The target is glutaredoxin-1 from Plasmodium, a small redox protein that carries out thiol–disulfide exchange. The site is the beginning of one of its helices, together with the loop that leads into it, and the binder is an 89-residue helical minibinder. Every structure and every effect on binding described here comes from computation, not from experiment.

Target sequence: MAGTSEAVKKWVNKIIEENIIAVFAKTECPYCIKAISILKGYNLNSHMHVENIEKNPDMANIQAYLKELTGKSSVPRIFINKDVVGGCDDLVKENDEGKLKERLQKLGLVN

Starting binder sequence: SDAGELAALFAYSGDRRVRELFLYLELAFLAIQRGDADKAEEILGVFFRHYRRVAATGEGDPREMRQALRLGRRAQRRLRELRERQARQ

Predicted structure:
């Protein structure tokens, strides 16, 4: 487990770095479904990676590293352009305040 | 309205597992409203699995659980109606 923990960290970092939008999720989590629906509303499918961590045997190590990065292990965990957005409530708040659109405009992803 | 009823039930419940049931229903009704029958069916599948898990514990408030089931059945009816309308096209 400890040796695989370092490999897991590198793998998580690669996902965050290689995808403008990275969402660590669980397939049946309703807050994950909600967060992903919000992001899809901006037509971002080609720029988004959703990792359903319950399908990964390293889930515990993934969640531990997400807690290290963001302060919470719970899903969804959302990163945009390597920045921590947080969870579903954080995404909803940014969306309602217009801050999510501003992020996406700065990245050239929406008008 | 379905949205008003769900908002009231969600705000009322102190039980996280029950709030999740009502959120699934909200998402299913939204998918139905948008005409996305496949998404609505997927979400309702998840809702009924979650419902059965909570029901098996015996720990959910009986009134809230009855309401969740009633609304789940209503969403199934609305989904059938949506699919019938789409089949006529």
């Amino acid at each position: 487990m400890a040796g695989t923990s370092e490999a897991v960290k590198k793998w998580v970092n690669k996902i965050i770095e290689e995808n403008i939008i990275a969402v660590f999720a669980k397939t049946e989590c309703p807050y994950c479904i909600k967060a992903i629906s919000i992001l899809k509303g901006y037509n971002l499918n080609s720029h988004m990676h959703v990792e359903n961590i319950e399908k990964n045997p390293d889930m515990a190590n993934i969640q531990a590293y997400l807690k290290e990065l963001t302060g919470k292990s719970s899903v969804p965990r959302i990163f945009i352009n390597k920045d921590v957005v947080g969870g579903c409530d954080d995404l909803v708040k940014e969306n309602d305040e217009g801050k999510l659109k501003e992020r996406l405009q700065k990245l050239g992803l929406v008008n | 309205s379905d949205a008003g009823e769900l908002a009231a039930l969600f705000a009322y419940s102190g039980d996280r597992r029950v709030r999740e049931l009502f959120l699934y229903l909200e998402l299913a009704f939204l998918a139905i409203q948008r005409g996305d029958a496949d998404k609505a069916e997927e979400i309702l599948g998840v809702f009924f699995r979650h419902y059965r898990r909570v029901a098996a514990t015996g720990e959910g408030d009986p009134r809230e659980m009855r309401q969740a089931l009633r609304l789940g059945r209503r969403a199934q009816r609305r989904l059938r109606e949506l699919r019938e309308r789409q089949a006529r096209q």

In the starting design, the binder's second helix supplies most of the packing. Its Glu20, Leu23 and Tyr24 gather around target Pro30, with Leu23 also reaching target Tyr31, while Leu27 lies against target Ile33 and Lys34. From the binder's third helix, Val46 rests on target Glu28 and Arg49 forms a salt bridge with it. Each variant carries one binder mutation and is compared with the parent sequence, meaning the best design up to that point.

L23F greatly reduces predicted binding. Binder Leu23 fits against target Pro30 and Tyr31, and with phenylalanine in its place the complex cannot be modelled reliably. Both side chains are hydrophobic, so the size or flat shape of the ring may be the difficulty.

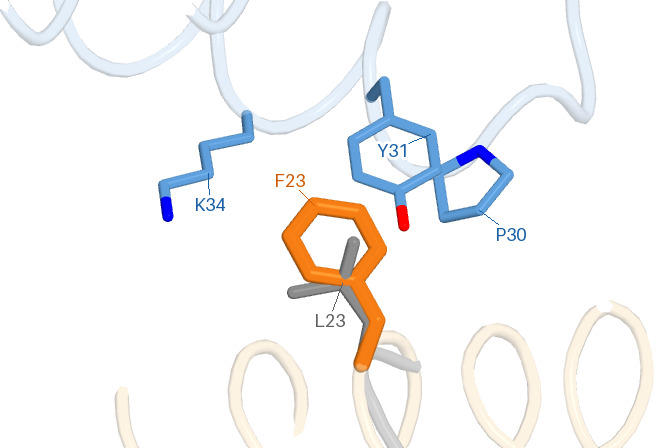
L23F, overlaid on the parent's pose near target Pro30, Tyr31 and Lys34, with the old side chain in gray, the new one in orange and target residues in blue. Throughout, dashed lines are the polar contacts of just the one model drawn; the text goes by what most predictions agree on, which may be fewer bonds.

L23Q is predicted to be very damaging. Glutamine is closer to leucine in size, but it offers a polar amide to the rings of target Pro30 and Tyr31. Burying an amide without a hydrogen-bond partner is generally costly, although the variant's placement is too uncertain to confirm that this happens here.

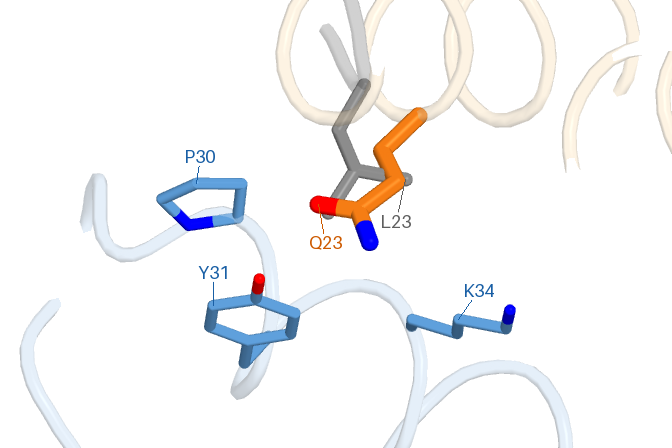
L23Q beside target Pro30, Tyr31 and Lys34.

With Y24K, computed binding goes down sharply. Binder Tyr24 lies against target Pro30 and hydrogen-bonds to the backbone of target Glu28, whereas the lysine variant finds no dependable binding mode. A flexible, charged chain is probably a poor cover for the nonpolar proline ring.

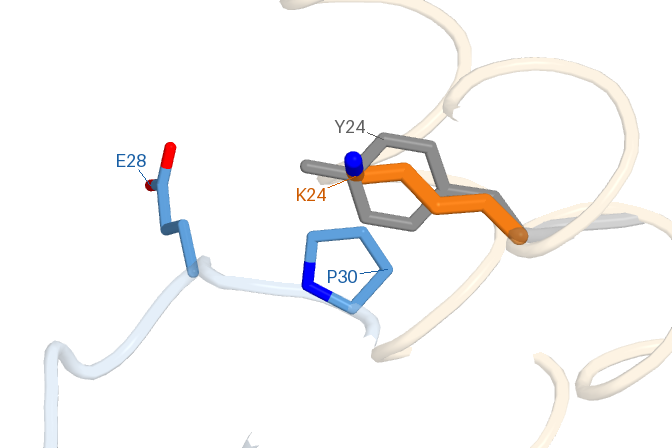
Y24K, superimposed on the parent's pose, with target Glu28 and Pro30.

V46R leaves predicted binding essentially unchanged. Where valine simply touches target Glu28, arginine makes a salt bridge with it and a hydrogen bond to the backbone of target Thr27. Binder Phe10 and Leu27 also pick up contacts with target Tyr31 and Pro30, respectively, but binder Tyr24 loses its hydrogen bond. The gains and costs appear to cancel, and the mutation is not kept.

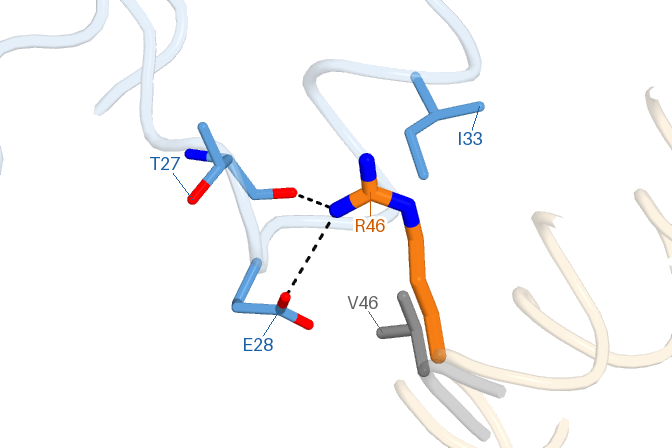
V46R near target Thr27, Glu28 and Ile33.

The L27Y variant is expected to be a much weaker binder. Binder Leu27 sits against target Ile33 and Lys34, whose hydrocarbon portions suit an aliphatic neighbour. With tyrosine there is no trustworthy model of the complex, possibly because the long aromatic side chain does not fit between the helices.

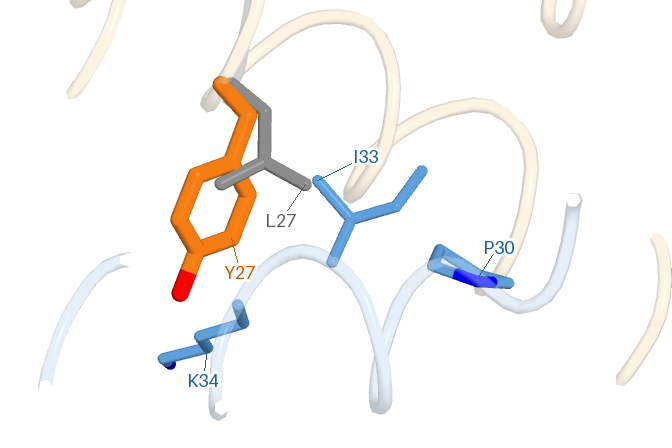
L27Y, placed on the parent's pose, with target Pro30, Ile33 and Lys34.

V46H improves predicted binding. Histidine lies against target Glu28 as valine does, so the contacts alone do not explain the gain. Its flat, polar ring may be a better match for this acidic loop. V46H becomes the parent sequence.

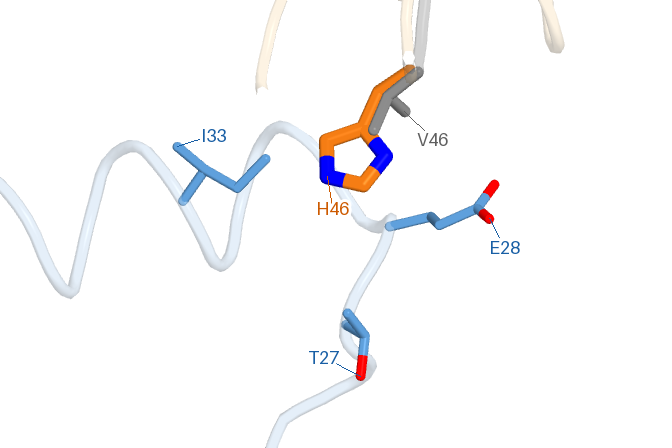
V46H beside target Thr27, Glu28 and Ile33.

Y24L, made on the V46H parent sequence, sends computed binding steeply down. Leucine cannot reproduce the tyrosine's hydrogen bond to the backbone of target Glu28, and any contact with target Pro30 is uncertain because the binder no longer docks convincingly. This interface seems to depend on the tyrosine's ring, its hydroxyl or both.

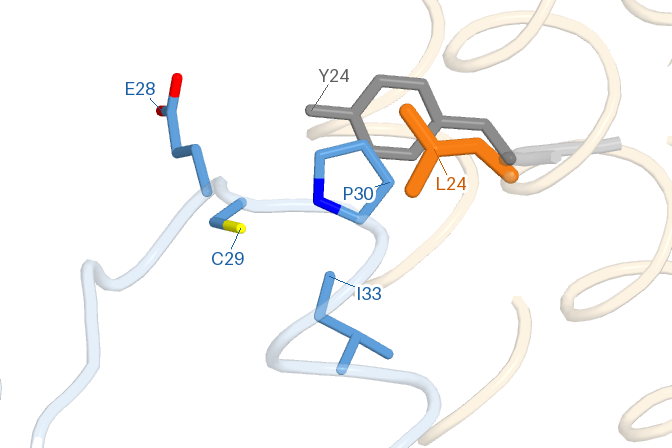
Y24L with target Glu28, Cys29, Pro30 and Ile33.

L23M is predicted to be severely damaging. Methionine keeps the position hydrophobic, yet no well-defined complex emerges once leucine's packing against target Pro30 and Tyr31 is removed. This suggests that leucine's compact, branched shape matters as well as its nonpolar character.

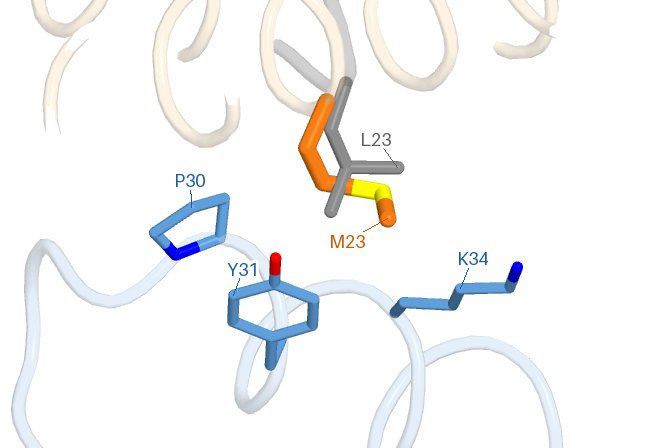
L23M near target Pro30, Tyr31 and Lys34.

With E20F, predicted binding is reduced. Binder Glu20 touches target Pro30, and phenylalanine keeps that contact while extending to target Tyr31. The contacts do not account for the loss, and they show that a broader hydrophobic footprint need not bring a better prediction.

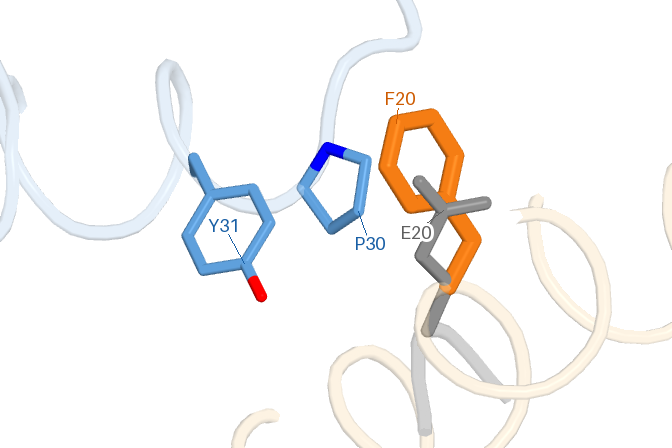
E20F beside target Pro30 and Tyr31.

L23F, now made in the presence of His46, is again expected to give a far weaker binder. As before, the leucine's fit against target Pro30 and Tyr31 gives way to an unreliable model. The improvement on the third helix apparently does not compensate for an aromatic ring here.

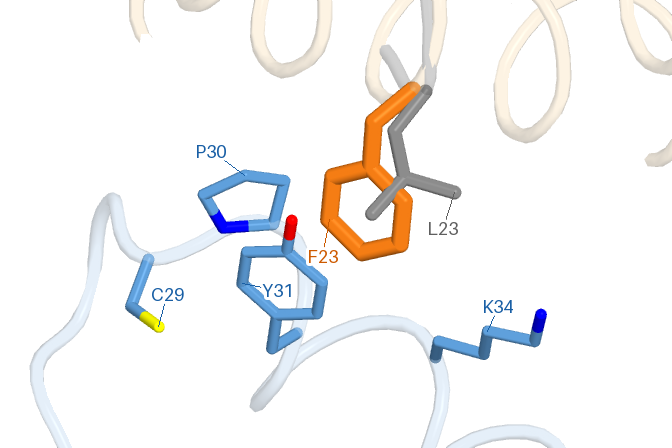
L23F, overlaid on the parent's pose, with target Cys29, Pro30, Tyr31 and Lys34.

With K39W, computed binding goes up substantially. Lys39, on the binder's third helix, has no lasting contact with the target. Tryptophan lies across target Ile33, Ile36 and Lys40 and hydrogen-bonds to target Ser37. The indole seems well suited to this stretch of helix, offering a broad face to the aliphatic side chains and an NH group to the serine.

Neighbouring residues join in: binder Tyr24 reaches target Ile33, binder Arg34 hydrogen-bonds to the backbone of target Ser37, and binder Asp36 forms a salt bridge with target Lys40. The parent sequence is now K39W/V46H.

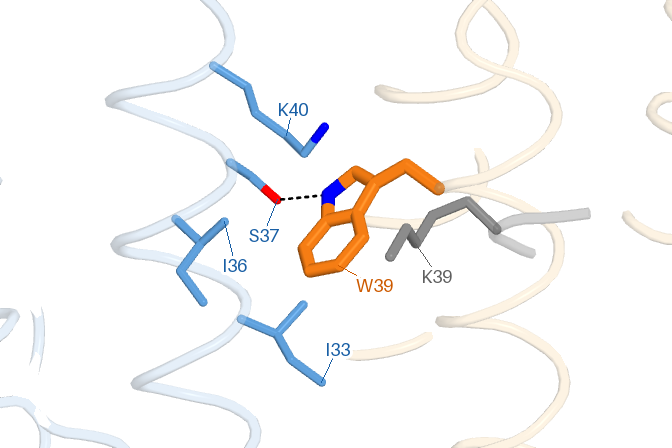
K39W with target Ile33, Ile36, Ser37 and Lys40.

L23G reduces predicted binding by a wide margin. Glycine has no side chain to put against target Pro30 and Tyr31, and the position drops out of the interface. Contacts with target Glu28 shift too: binder His46 gains a hydrogen bond, while binder Tyr24 loses one and binder Arg53 loses a salt bridge. Removing the leucine therefore seems to disturb the interface beyond its own patch, even with Trp39 present.

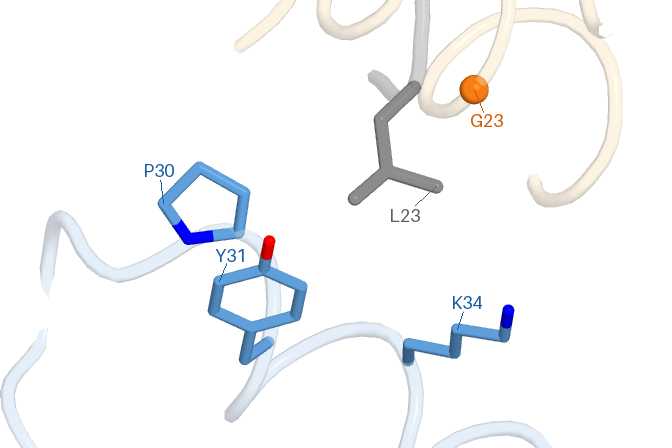
L23G beside target Pro30, Tyr31 and Lys34.

R53K is predicted to be tolerated, with binding about the same. Arg53, on the binder's third helix, forms a salt bridge with target Glu28, and lysine does likewise. Either positive side chain appears adequate for this pairing, and the parent sequence keeps arginine.

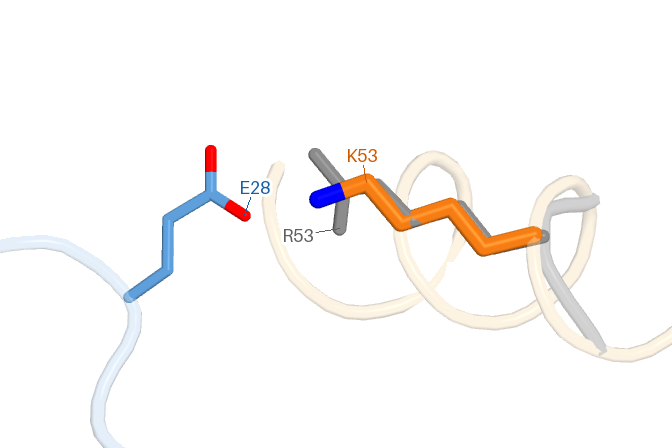
R53K near target Glu28.

Y24N is expected to give a weaker binder. In the parent sequence, Tyr24 covers target Pro30 and Ile33 and hydrogen-bonds to the backbone of target Glu28. Asparagine only grazes the two nonpolar residues and loses the hydrogen bond, so it is probably too short and too polar to fill either role.

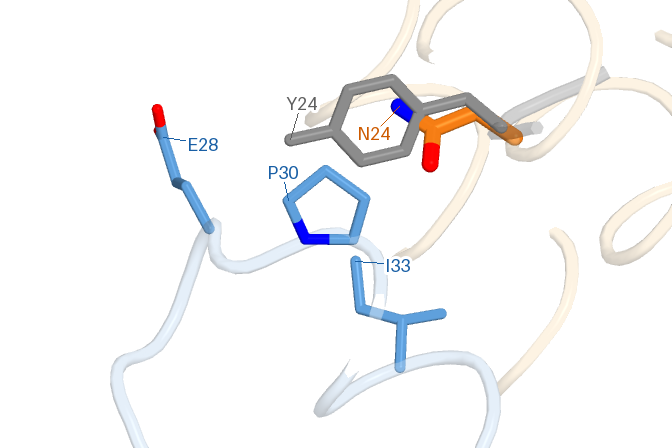
Y24N with target Glu28, Pro30 and Ile33.

Y24L, made on the K39W/V46H parent sequence, is predicted to be advantageous. Leucine gives up the hydrogen bond to the backbone of target Glu28 but preserves the packing against target Pro30 and Ile33. Binder His46 moves its hydrogen bond from the backbone of target Thr27 to target Glu28, which loses its salt bridge with binder Arg53. Binder Arg34 trades its hydrogen bond to the backbone of target Ser37 for contact with target Gly41.

The same mutation is strongly disfavored on the V46H parent sequence, and the two backgrounds differ only by K39W. A plausible reading is that once tryptophan anchors the binder, the tyrosine's hydrogen bond is dispensable and nonpolar fit matters more. Y24L/K39W/V46H becomes the parent sequence.

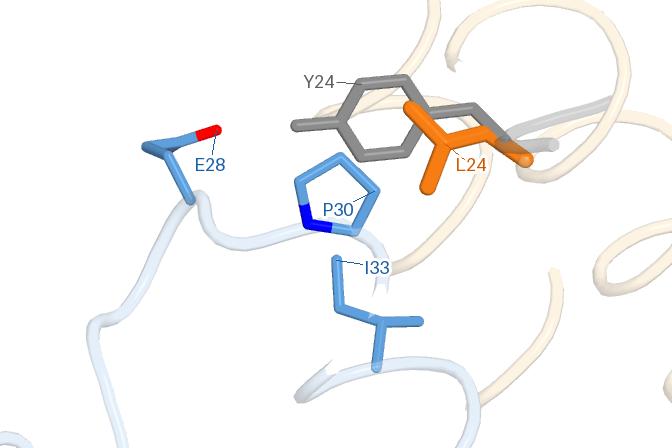
Y24L beside target Glu28, Pro30 and Ile33.

With W39V, computed binding falls a long way. Valine maintains none of the tryptophan's contacts with target Ile33, Ile36, Ser37 and Lys40. Binder Arg34 also parts from target Gly41, and binder Ile43 from target Ile33. Although hydrophobic, valine presumably lacks the reach and surface area to span the gap to the target helix.

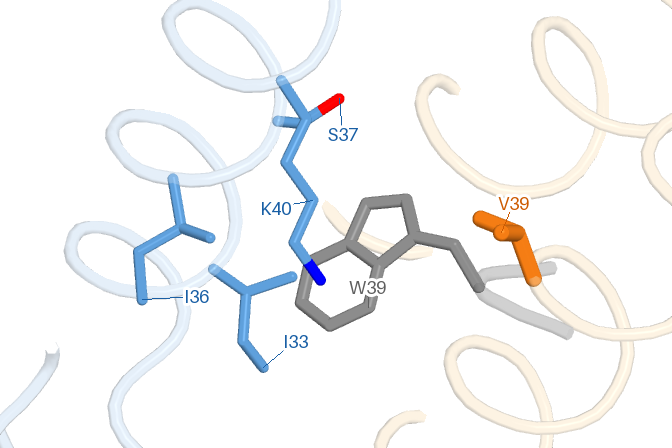
W39V near target Ile33, Ile36, Ser37 and Lys40.

H46R reduces predicted binding. In this parent sequence, His46 nestles among target Thr27, Glu28 and Ile33 and hydrogen-bonds to the glutamate. Arginine still touches Ile33 and bonds to the Thr27 backbone, but despite its charge it does not engage Glu28. Binder Arg34 also switches from target Gly41 back to the Ser37 backbone. Together with V46R, this suggests that a compact ring suits the spot better than a long, positive chain.

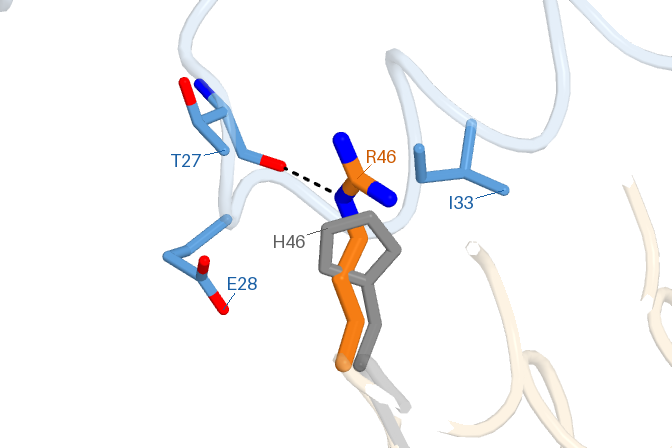
H46R with target Thr27, Glu28 and Ile33.

L23R is predicted to be highly damaging. It puts a large, charged group where leucine meets target Pro30 and Tyr31, and the binder can no longer be placed with any certainty. A mismatch in both shape and polarity is the likely cause.

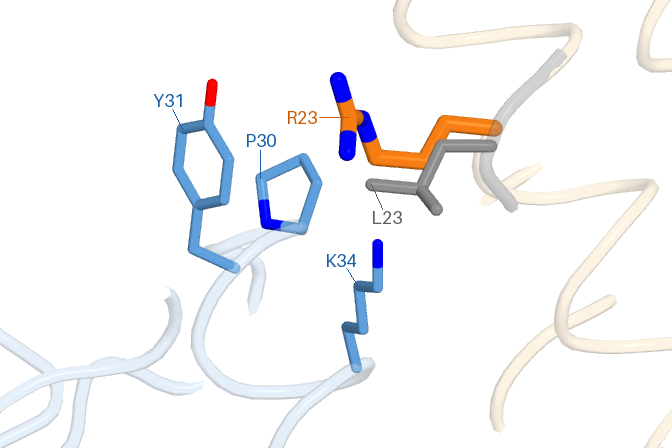
L23R beside target Pro30, Tyr31 and Lys34.

With L27D, computed binding goes down. Aspartate keeps leucine's contact with target Lys34 and adds one with target Ser37, but it leaves target Ile33. No salt bridge to the lysine appears, so the variant seems to give up hydrophobic packing without a charge pair to compensate. The parent sequence retains Leu27.

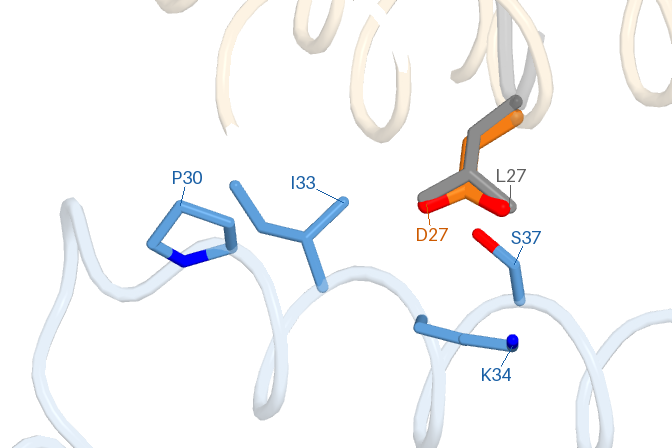
L27D near target Pro30, Ile33, Lys34 and Ser37.

The best design in the series is Y24L/K39W/V46H. It is predicted to bind far better than the starting design, and its interface is modelled with confidence.

Final binder sequence: SDAGELAALFAYSGDRRVRELFLLLELAFLAIQRGDADWAEEILGHFFRHYRRVAATGEGDPREMRQALRLGRRAQRRLRELRERQARQ

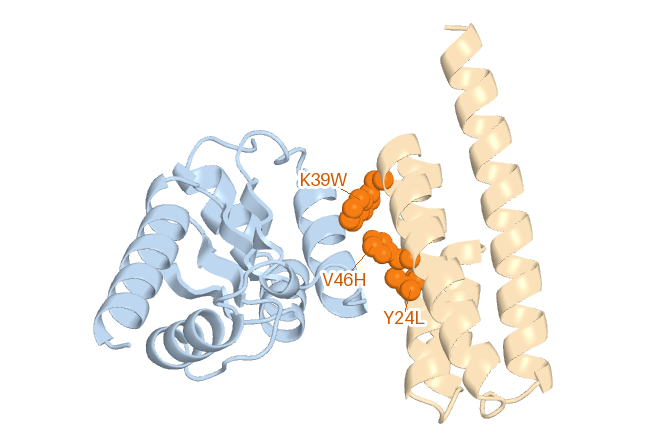
The whole final complex, with the target in pale blue, the binder in pale orange and the side chains of Y24L/K39W/V46H as orange spheres.

For this target, the predictions favor a binder that covers the target's Pro30, Tyr31, Ile33 and Lys34 with medium-sized aliphatic side chains, here the leucines at binder positions 23, 24 and 27. Position 23 looks especially strict, since phenylalanine, methionine, glutamine, glycine and arginine all greatly reduce predicted binding. At position 27, leucine is preferred to both tyrosine and aspartate. Position 24 depends on its background: leucine is favored when Trp39 is present and tyrosine when it is absent, while lysine and asparagine each fare worse than tyrosine.

On the binder's third helix, the predictions favor tryptophan at position 39, which extends the interface along the target helix to Ile36, Ser37 and Lys40, where neither lysine nor valine holds contact. Binder Ile43 and Arg34 flank this patch, against target Ile33 and Gly41. At the target loop, histidine is the preferred residue of those tried at binder position 46, where it both packs against and hydrogen-bonds to target Glu28. Binder Arg49 supplies a salt bridge to the same glutamate, though no variant tests its importance, and position 53 accepts arginine or lysine.

The computed results argue against aromatic side chains at binder positions 20, 23 and 27, against polar or charged ones within the leucine cluster, and against replacing Trp39 with a small side chain. They also favor judging a mutation by its fit in the current background, since extra contacts or a nearby opposite charge do not by themselves improve predicted binding.